# Mutations in a minibinder against a RES domain-containing protein

The target was a RES domain-containing protein from unclassified Alcaligenaceae.

Target sequence: MSELTFPAGSLVYHGTDRAEADEVSVTGRHAFWLATTHELAQNQALRNRSGAPRVFVYRLTRDLTLPAVRTPADVQALLKKYELRVTEDELLQASAIAANLPGWAYPDSNPLGVFLKLFDTRMLEYVETQPVDRASVLGSTA

Starting binder sequence: MSEEEREKELIRRLVKRGLEEEELDLSEEEIDRIVEAIVELKRNGATLESVRRALKKKGIENNLYIVPVLMDIIFIIIALLS

Computed backbone of the complex, before any changes:
Amino acid sequence: MSELTFPAGSLVYHGTDRAEADEVSVTGRHAFWLATTHELAQNQALRNRSGAPRVFVYRLTRDLTLPAVRTPADVQALLKKYELRVTEDELLQASAIAANLPGWAYPDSNPLGVFLKLFDTRMLEYVETQPVDRASVLGSTA
Amino acid sequence: MSEEEREKELIRRLVKRGLEEEELDLSEEEIDRIVEAIVELKRNGATLESVRRALKKKGIENNLYIVPVLMDIIFIIIALLS
């Protein structure tokens, strides 16, 4: 299984439409999703017709090296290697943090960028909130 | 109950759990389509591309916007059952 390294100082983007989302706190979700480009995060922010779509911008405070997941076999290998727990009641995040697995990346299926699934967000420093560019998104669906 | 039917029921429960964790509100019909897609992908092999195609073929409305989260759920389920 290959790995991807994202250098310290790199920007990553979180797209959300939740009005209560807070740029300082990572919510109690089982994972925190980031994109390597604003455009990809902006598409995530527009997943619902209503809501408060916006993109939070973060900077990495250290190098971030993640396994690259391309198939379910890659996930299976991670589940076994790190003894990750996934059941109807058990969250991946707790076992991943205990095993020092910060997350993994989905690099290959989207031309707009790479998705990052993070369990550990302590390397994220908030930079700013960017507006969602509806014109760019609507133009691409014509 | 056949072993295939038991597997589908387990897949359905895991899909619903994953959707709850990611706060995705899909209809029971959309969930059924995802379960069928998982069965086909498990048989035929799943990649990032084939998952995207399967979800599009099943008419999941916001494929471009929610595909990474659904793909993650699908990959995890197939990894567990393989």

Every structure and binding outcome described here was computed rather than measured.

## 1. Binder position 78

The first variant had tryptophan in place of Ile78, which rested against target Pro72. Predicted binding was diminished, so the starting design remained the baseline. Tryptophan still touched that proline, but binder Ser82 lost its backbone hydrogen bond to target Gln76. The bulky indole may have disturbed the end of the binder's fourth helix.

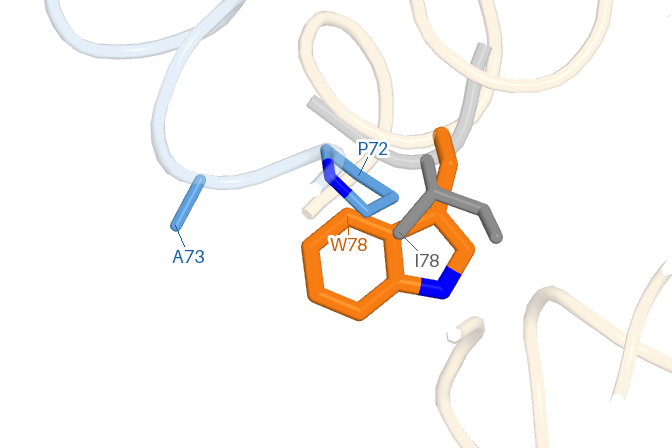
Tryptophan (orange) in place of binder Ile78 (gray), with target Pro72 and Ala73 (blue). Dashes in these pictures mark polar contacts in a single prediction; the text follows the consensus of the predictions, so the two can differ.

## 2. Binder position 75

Isoleucine was put in place of Phe75, whose ring lay against target Val69, Arg70, Thr71, Pro72, Val75 and Tyr106. It appeared to have no effect on predicted binding and was not kept. Isoleucine reached only target Thr71 and Pro72; new contacts elsewhere, including a backbone hydrogen bond between binder Leu48 and target Arg70, may have compensated.

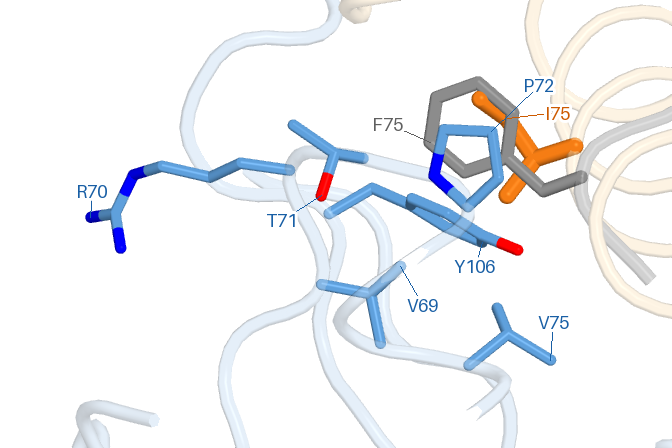
Isoleucine in place of binder Phe75, with target Thr71, Pro72 and Tyr106.

## 3. Binder position 21

This variant carried aspartate in place of Glu21, a first-helix residue touching target His30 and Leu91. The predicted consequence for complex formation was negligible, and the baseline stood. Aspartate gave up the leucine but added a backbone hydrogen bond to the histidine, suggesting that side-chain length mattered little here.

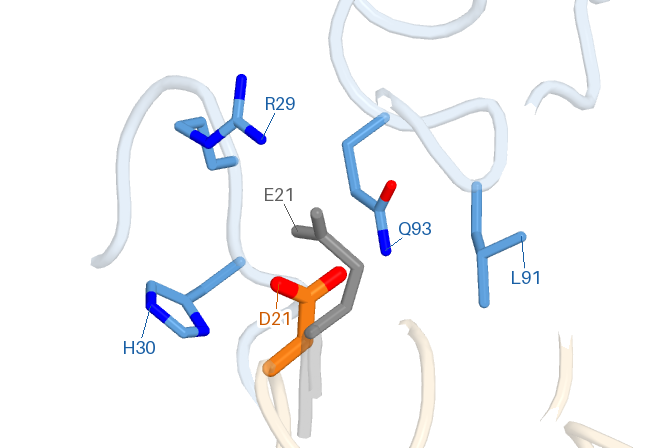
Aspartate in place of binder Glu21, with target His30 and Leu91.

## 4. Binder positions 23, 49 and 75

Arginine went in place of Glu23, glycine in place of Glu49 and leucine in place of Phe75. Glu23 had grazed target Arg18, Glu49 had no stable contact, and Phe75 had covered the patch around target Pro72. Versus the baseline, the variant was predicted to bind about equally well and was set aside.

The arginine formed a backbone hydrogen bond to target Asn48 but approached the like charge of target Arg18, effects that may have cancelled. The leucine retained target Thr71, Pro72 and Tyr106.

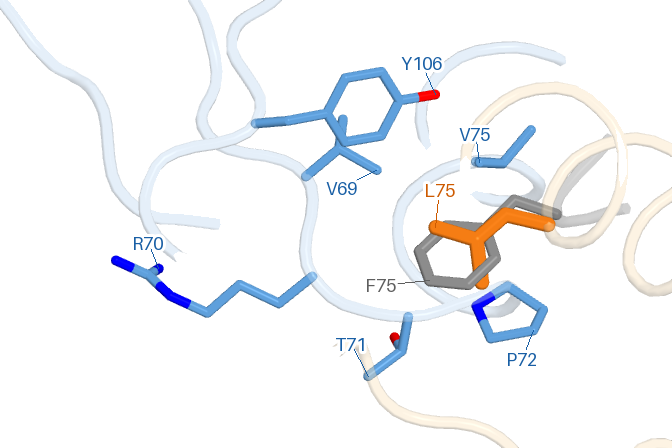
Leucine in place of binder Phe75, with target Thr71, Pro72 and Tyr106.

## 5. Binder positions 23, 71 and 79

The mutations were aspartate in place of Glu23, which grazed target Arg18; tyrosine in place of Met71, which touched target Tyr106; and phenylalanine in place of Ala79, which sat against target Val75 and Gln76. Together they greatly impaired predicted binding and were discarded.

Aspartate made a backbone hydrogen bond to target Asn48. Tyrosine bonded to the backbone of target Ser109, while binder Arg52 lost its bond there. Phenylalanine met target Gln76 and Leu79, and binder Ser82 lost its bond to that glutamine. Crowding by the two rings was plausible, though neither was tested alone.

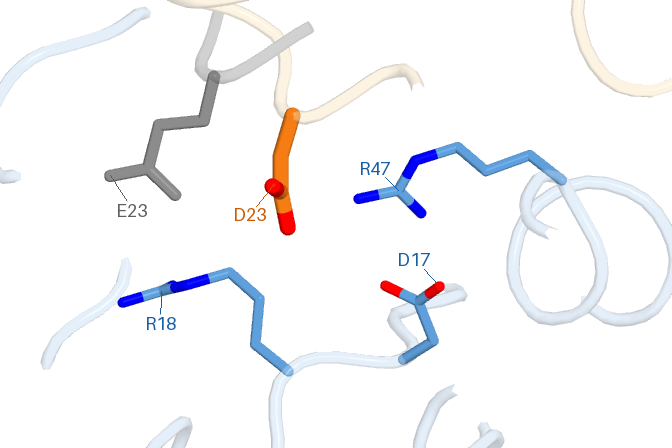
Aspartate in place of binder Glu23, with target Asp17, Arg18 and Arg47.

## 6. Binder position 75

Here leucine in place of Phe75, the ring spanning target Pro72 and Tyr106, was examined alone. Predicted binding was essentially unaffected, and phenylalanine stayed. Leucine held both partners and target Thr71 but lost target Val69, Arg70 and Val75. As with isoleucine, a medium-sized hydrophobic group seemed sufficient.

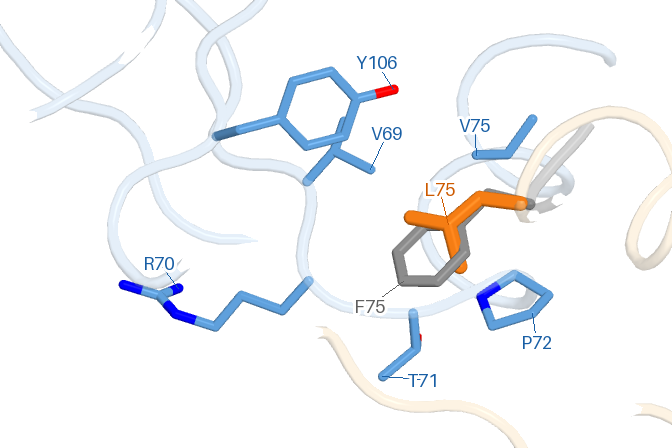
Leucine in place of binder Phe75, with target Val69, Pro72, Val75 and Tyr106.

## 7. Binder positions 62, 72 and 75

Glutamate in place of Asn62 and arginine in place of Asp72 joined leucine in place of Phe75. Asn62 had no lasting contact, whereas Asp72 touched target Trp33, hydrogen-bonded to target Tyr106 and formed a salt bridge with target Lys117. The combination appeared to impair modelled binding and was dropped.

Arginine lay against target Trp33, Tyr106 and Phe115 but made neither polar interaction. Since the leucine was tolerated alone and the glutamate stayed off the target, the charge reversal was the likeliest cause.

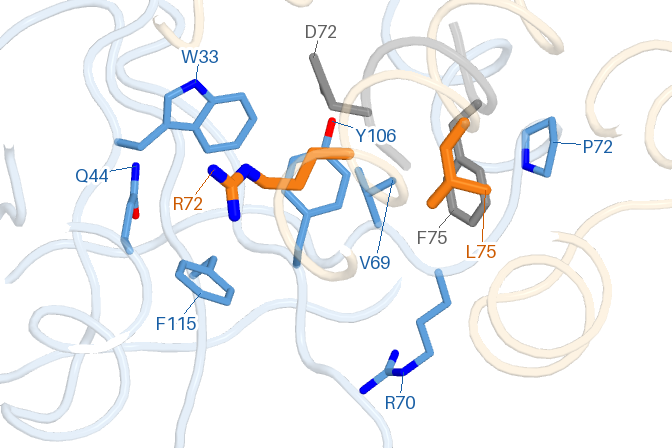
Leucine and arginine in place of binder Phe75 and Asp72, with target Trp33, Pro72, Tyr106 and Phe115.

## 8. Binder positions 21, 22 and 72

This variant had leucine in place of Glu21, lysine in place of Glu22 and valine in place of Asp72. On the target, the first acid had touched His30 and Leu91, the second had hydrogen-bonded to Trp33, and the third had engaged Tyr106 and Lys117. The predicted consequence for complex formation was a large loss, and the baseline stood.

Leucine kept only the histidine contact. Valine lost the hydrogen bond and salt bridge, while the new lysine approached target Lys117. Giving that target residue a positive neighbour instead of a counterion probably contributed.

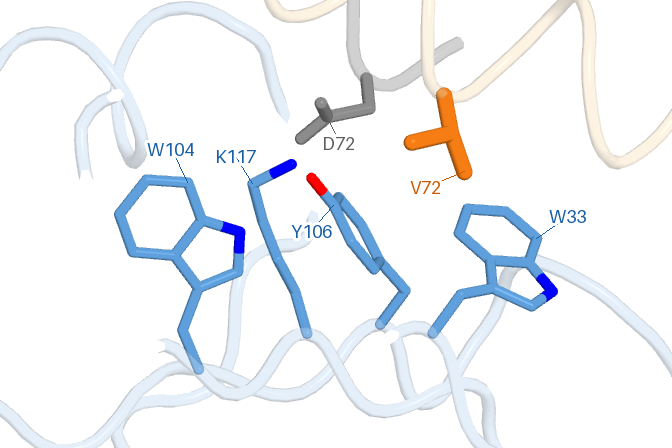
Valine in place of binder Asp72, with target Trp33, Trp104, Tyr106 and Lys117.

## 9. Binder position 48

Histidine was put in place of Leu48, a third-helix residue lying against target Arg70, Asp108 and Ser109. Versus the baseline, this variant was predicted to be the stronger binder, and it became the new baseline. Histidine contacted target Tyr106, Asp108 and Ser109 and hydrogen-bonded to the serine's backbone. The imidazole probably helped by satisfying a polar group in this loop, which leucine's side chain could not do.

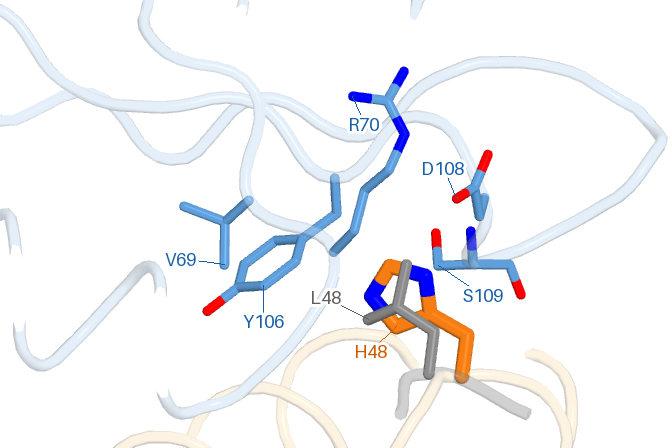
Histidine in place of binder Leu48, with target Arg70, Tyr106, Asp108 and Ser109.

## 10. Binder positions 20, 21 and 65

Arginine went in place of Glu20, isoleucine in place of Glu21 and phenylalanine in place of Tyr65. Of these, only Glu21 consistently met the target in the new baseline, at target His30 and Leu91. The set made little difference to predicted binding and was not adopted. Arginine found no partner, isoleucine touched target His30, and phenylalanine reached target Asn43 and Leu138, apparently an even exchange.

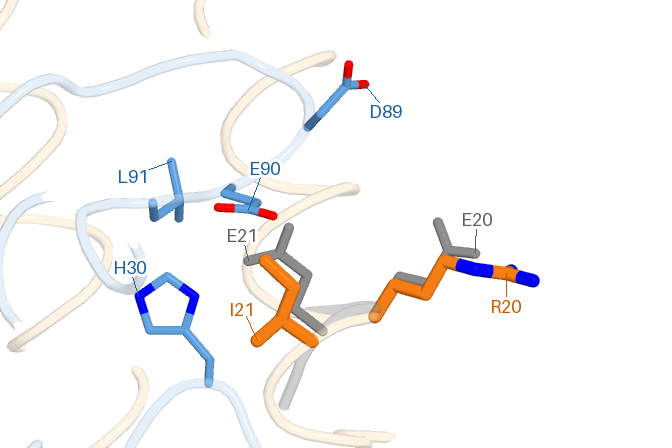
Isoleucine and arginine in place of binder Glu21 and Glu20, with target His30, Glu90 and Leu91.

## 11. Binder position 47

Next examined was asparagine in place of Thr47, a loop residue that only brushed target Arg70 and Thr71. Computed binding was essentially unaffected, and threonine stayed. Asparagine skimmed the same pair, suggesting a peripheral position.

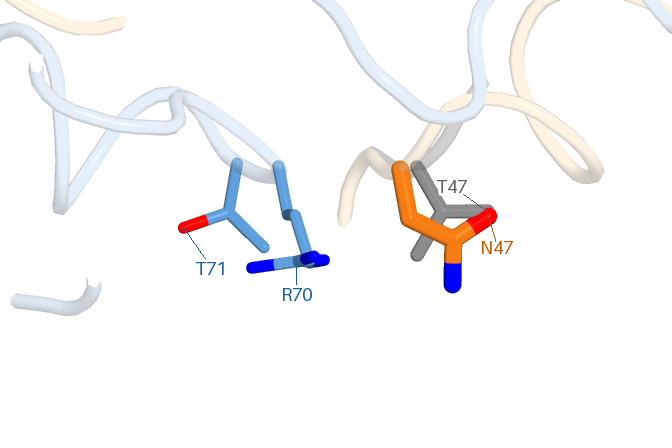
Asparagine in place of binder Thr47, with target Arg70 and Thr71.

## 12. Binder position 65

Phenylalanine in place of Tyr65, which lacked a stable contact in the baseline, was now tried alone. It appeared to have no effect on predicted binding and was not kept. The ring settled against target Trp33, Gln44, Arg47 and Phe115, but binder His48 and Phe75 both lost touch with target Tyr106, perhaps offsetting the added packing.

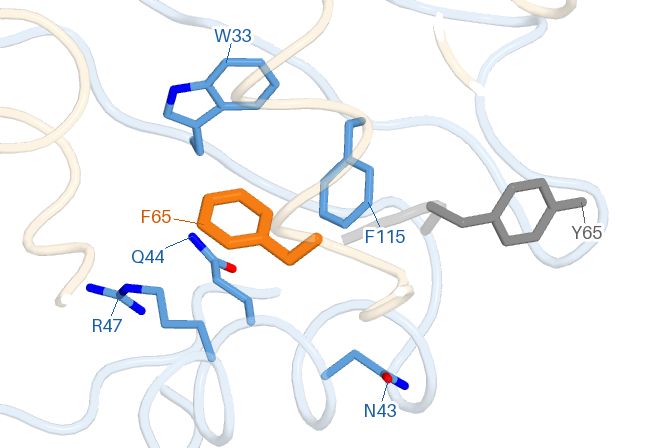
Phenylalanine in place of binder Tyr65, with the old binder overlaid on the new pose and target Trp33, Gln44, Arg47 and Phe115.

## 13. Binder positions 48, 75 and 80

This variant combined phenylalanine in place of His48, threonine in place of Phe75 and methionine in place of Leu80. The old residues had engaged the target's Ser109 loop, Pro72 patch and Val86, respectively. For complex formation the prediction was a large loss, so none was retained.

Phenylalanine shifted toward target Val69 through Pro72, without histidine's hydrogen bond. Threonine reached only target Pro72 and Val75, while methionine preserved the contact with target Val86. The missing bond and a small polar residue on a largely hydrophobic patch may both have contributed.

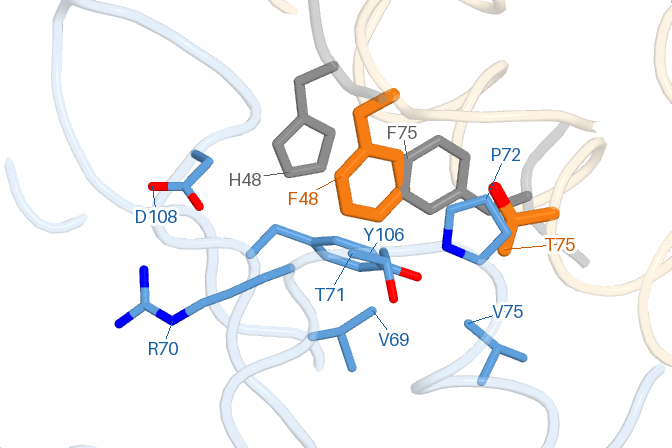
Phenylalanine and threonine in place of binder His48 and Phe75, with target Val69, Pro72, Val75 and Tyr106.

## 14. Binder position 21

Isoleucine alone was put in place of Glu21, which touched target Leu91 and made a backbone hydrogen bond to target His30. Versus the baseline, it was modelled as an equally good binder, and glutamate stayed. Isoleucine rested against target His30, Glu90 and Leu91, implying that this position did not need a charge.

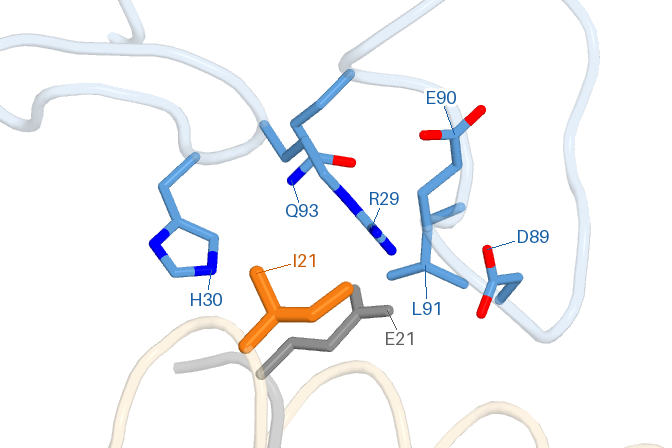
Isoleucine in place of binder Glu21, with target His30, Glu90 and Leu91.

## 15. Binder position 48

Glutamine went in place of His48, which contacted target Tyr106, Asp108 and Ser109. By the prediction it probably made no difference to binding, and histidine was retained. Glutamine hydrogen-bonded to the backbones of target Val69 and Ser109, supporting the inference that hydrogen bonding mattered more here than an aromatic ring.

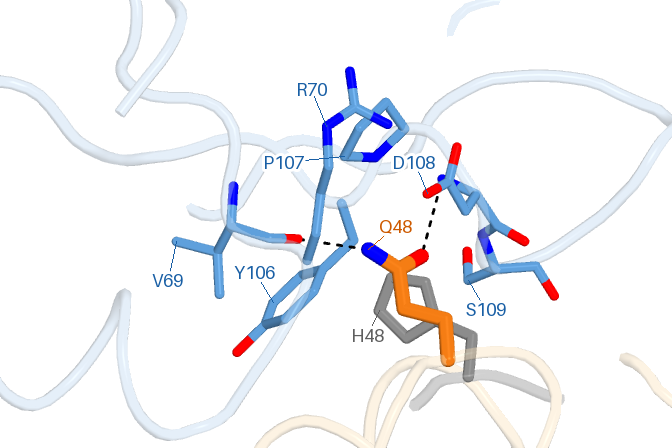
Glutamine in place of binder His48, with target Val69, Asp108 and Ser109.

## 16. Binder positions 38, 64 and 68

Threonine in place of Ile38, proline in place of Leu64 and alanine in place of Pro68 were examined together. Only Pro68 had a persistent partner, target Phe115. Predicted binding was enhanced, and all three mutations entered the baseline.

The new proline touched target Asn43, alanine kept the contact with target Phe115, and threonine remained off the interface. Proline generally suits the start of a helix better than its interior, so the fourth helix may have sat more comfortably, but no mutation could be credited individually.

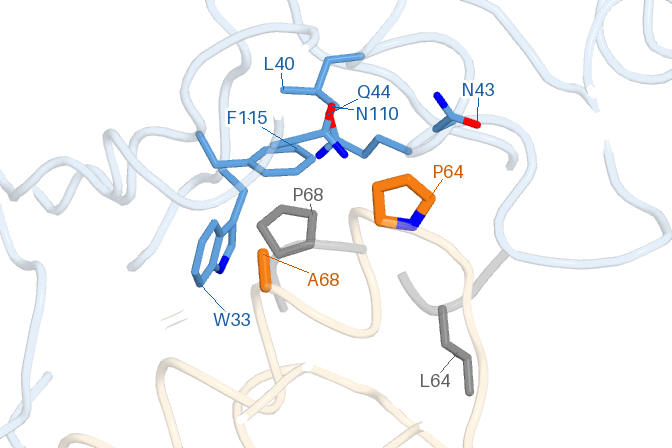
Alanine and proline in place of binder Pro68 and Leu64, with target Asn43 and Phe115.

## 17. Binder position 68

Phenylalanine was put in place of the newly installed Ala68, which touched target Phe115. It appeared to leave predicted binding unchanged, and alanine stayed. The ring additionally reached target Tyr106 and Ser109, but binder His48 traded its hydrogen bonds to the backbones of target Asp108 and Ser109 for one to target Pro107. These changes may have balanced.

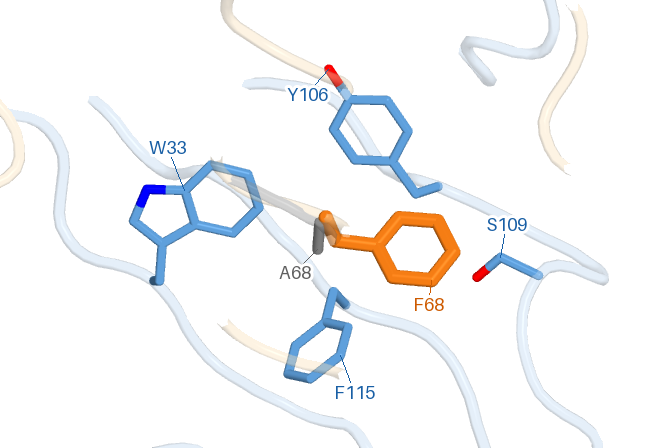
Phenylalanine in place of binder Ala68, with target Tyr106, Ser109 and Phe115.

## 18. Binder positions 46, 48 and 72

This variant had glycine in place of Ala46, phenylalanine in place of His48 and glutamate in place of Asp72. On the target, alanine had touched Pro72, histidine had bonded to Asp108 and Ser109, and aspartate had engaged Tyr106 and Lys117. The set was predicted to impair binding and was rejected.

Glutamate kept the salt bridge and added a hydrogen bond to target Trp104. Glycine, however, scarcely reached the target, and phenylalanine could not reproduce histidine's hydrogen bonds. Those losses were plausible causes, though a cost from the longer acid could not be excluded.

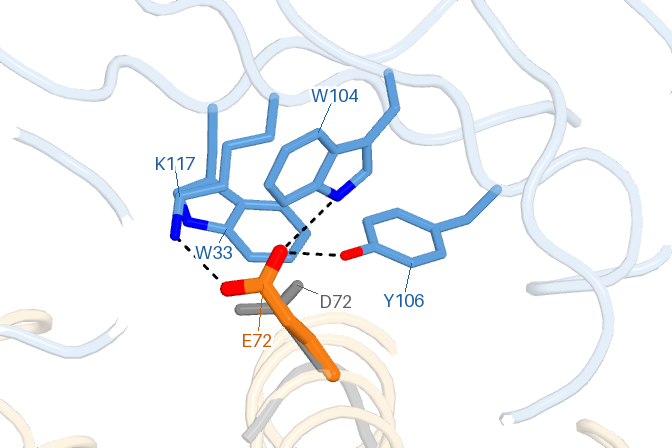
Glutamate in place of binder Asp72, with target Trp33, Trp104, Tyr106 and Lys117.

## The resulting design

The best design was variant 16, with histidine in place of Leu48, threonine in place of Ile38, proline in place of Leu64 and alanine in place of Pro68. It was predicted to bind far better than the starting design, and its interface was modelled with confidence.

Final binder sequence: MSEEEREKELIRRLVKRGLEEEELDLSEEEIDRIVEATVELKRNGATHESVRRALKKKGIENNPYIVAVLMDIIFIIIALLS

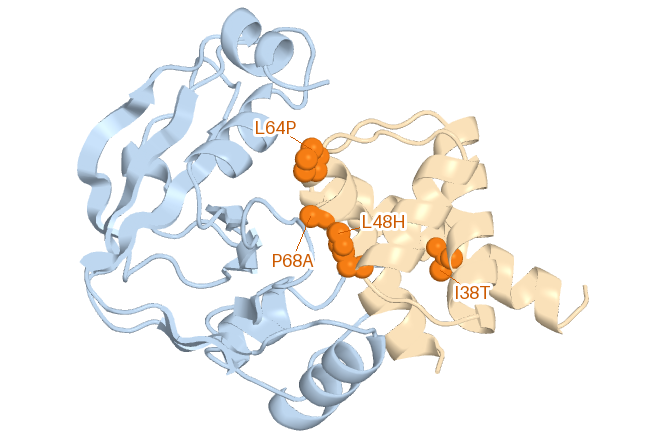
The whole final complex, with the target pale blue, the binder pale orange and side chains that differ from the start as orange spheres.

## What the predictions favored

The binder's fourth helix carried much of the interface. There the predictions favored keeping Asp72, paired with target Lys117 and hydrogen-bonded to target Tyr106; every variant that changed it fared worse, although each also carried other mutations. Binder position 75 suited a hydrophobic side chain against target Pro72, whether phenylalanine, leucine or isoleucine. Binder Pro64 and Ala68 were favored as a set with Thr38.

In the third helix, binder position 48 was best served by a hydrogen-bond donor, histidine or glutamine, facing the target backbone around Ser109. Binder positions 21, 47 and 65 tolerated the mutations tried.

The predictions disfavored tryptophan at binder position 78, along with combinations that put phenylalanine at 48, threonine at 75, large rings at 71 and 79, or positive charge near target Lys117. Extra bulk and new contacts did not by themselves ensure stronger predicted binding.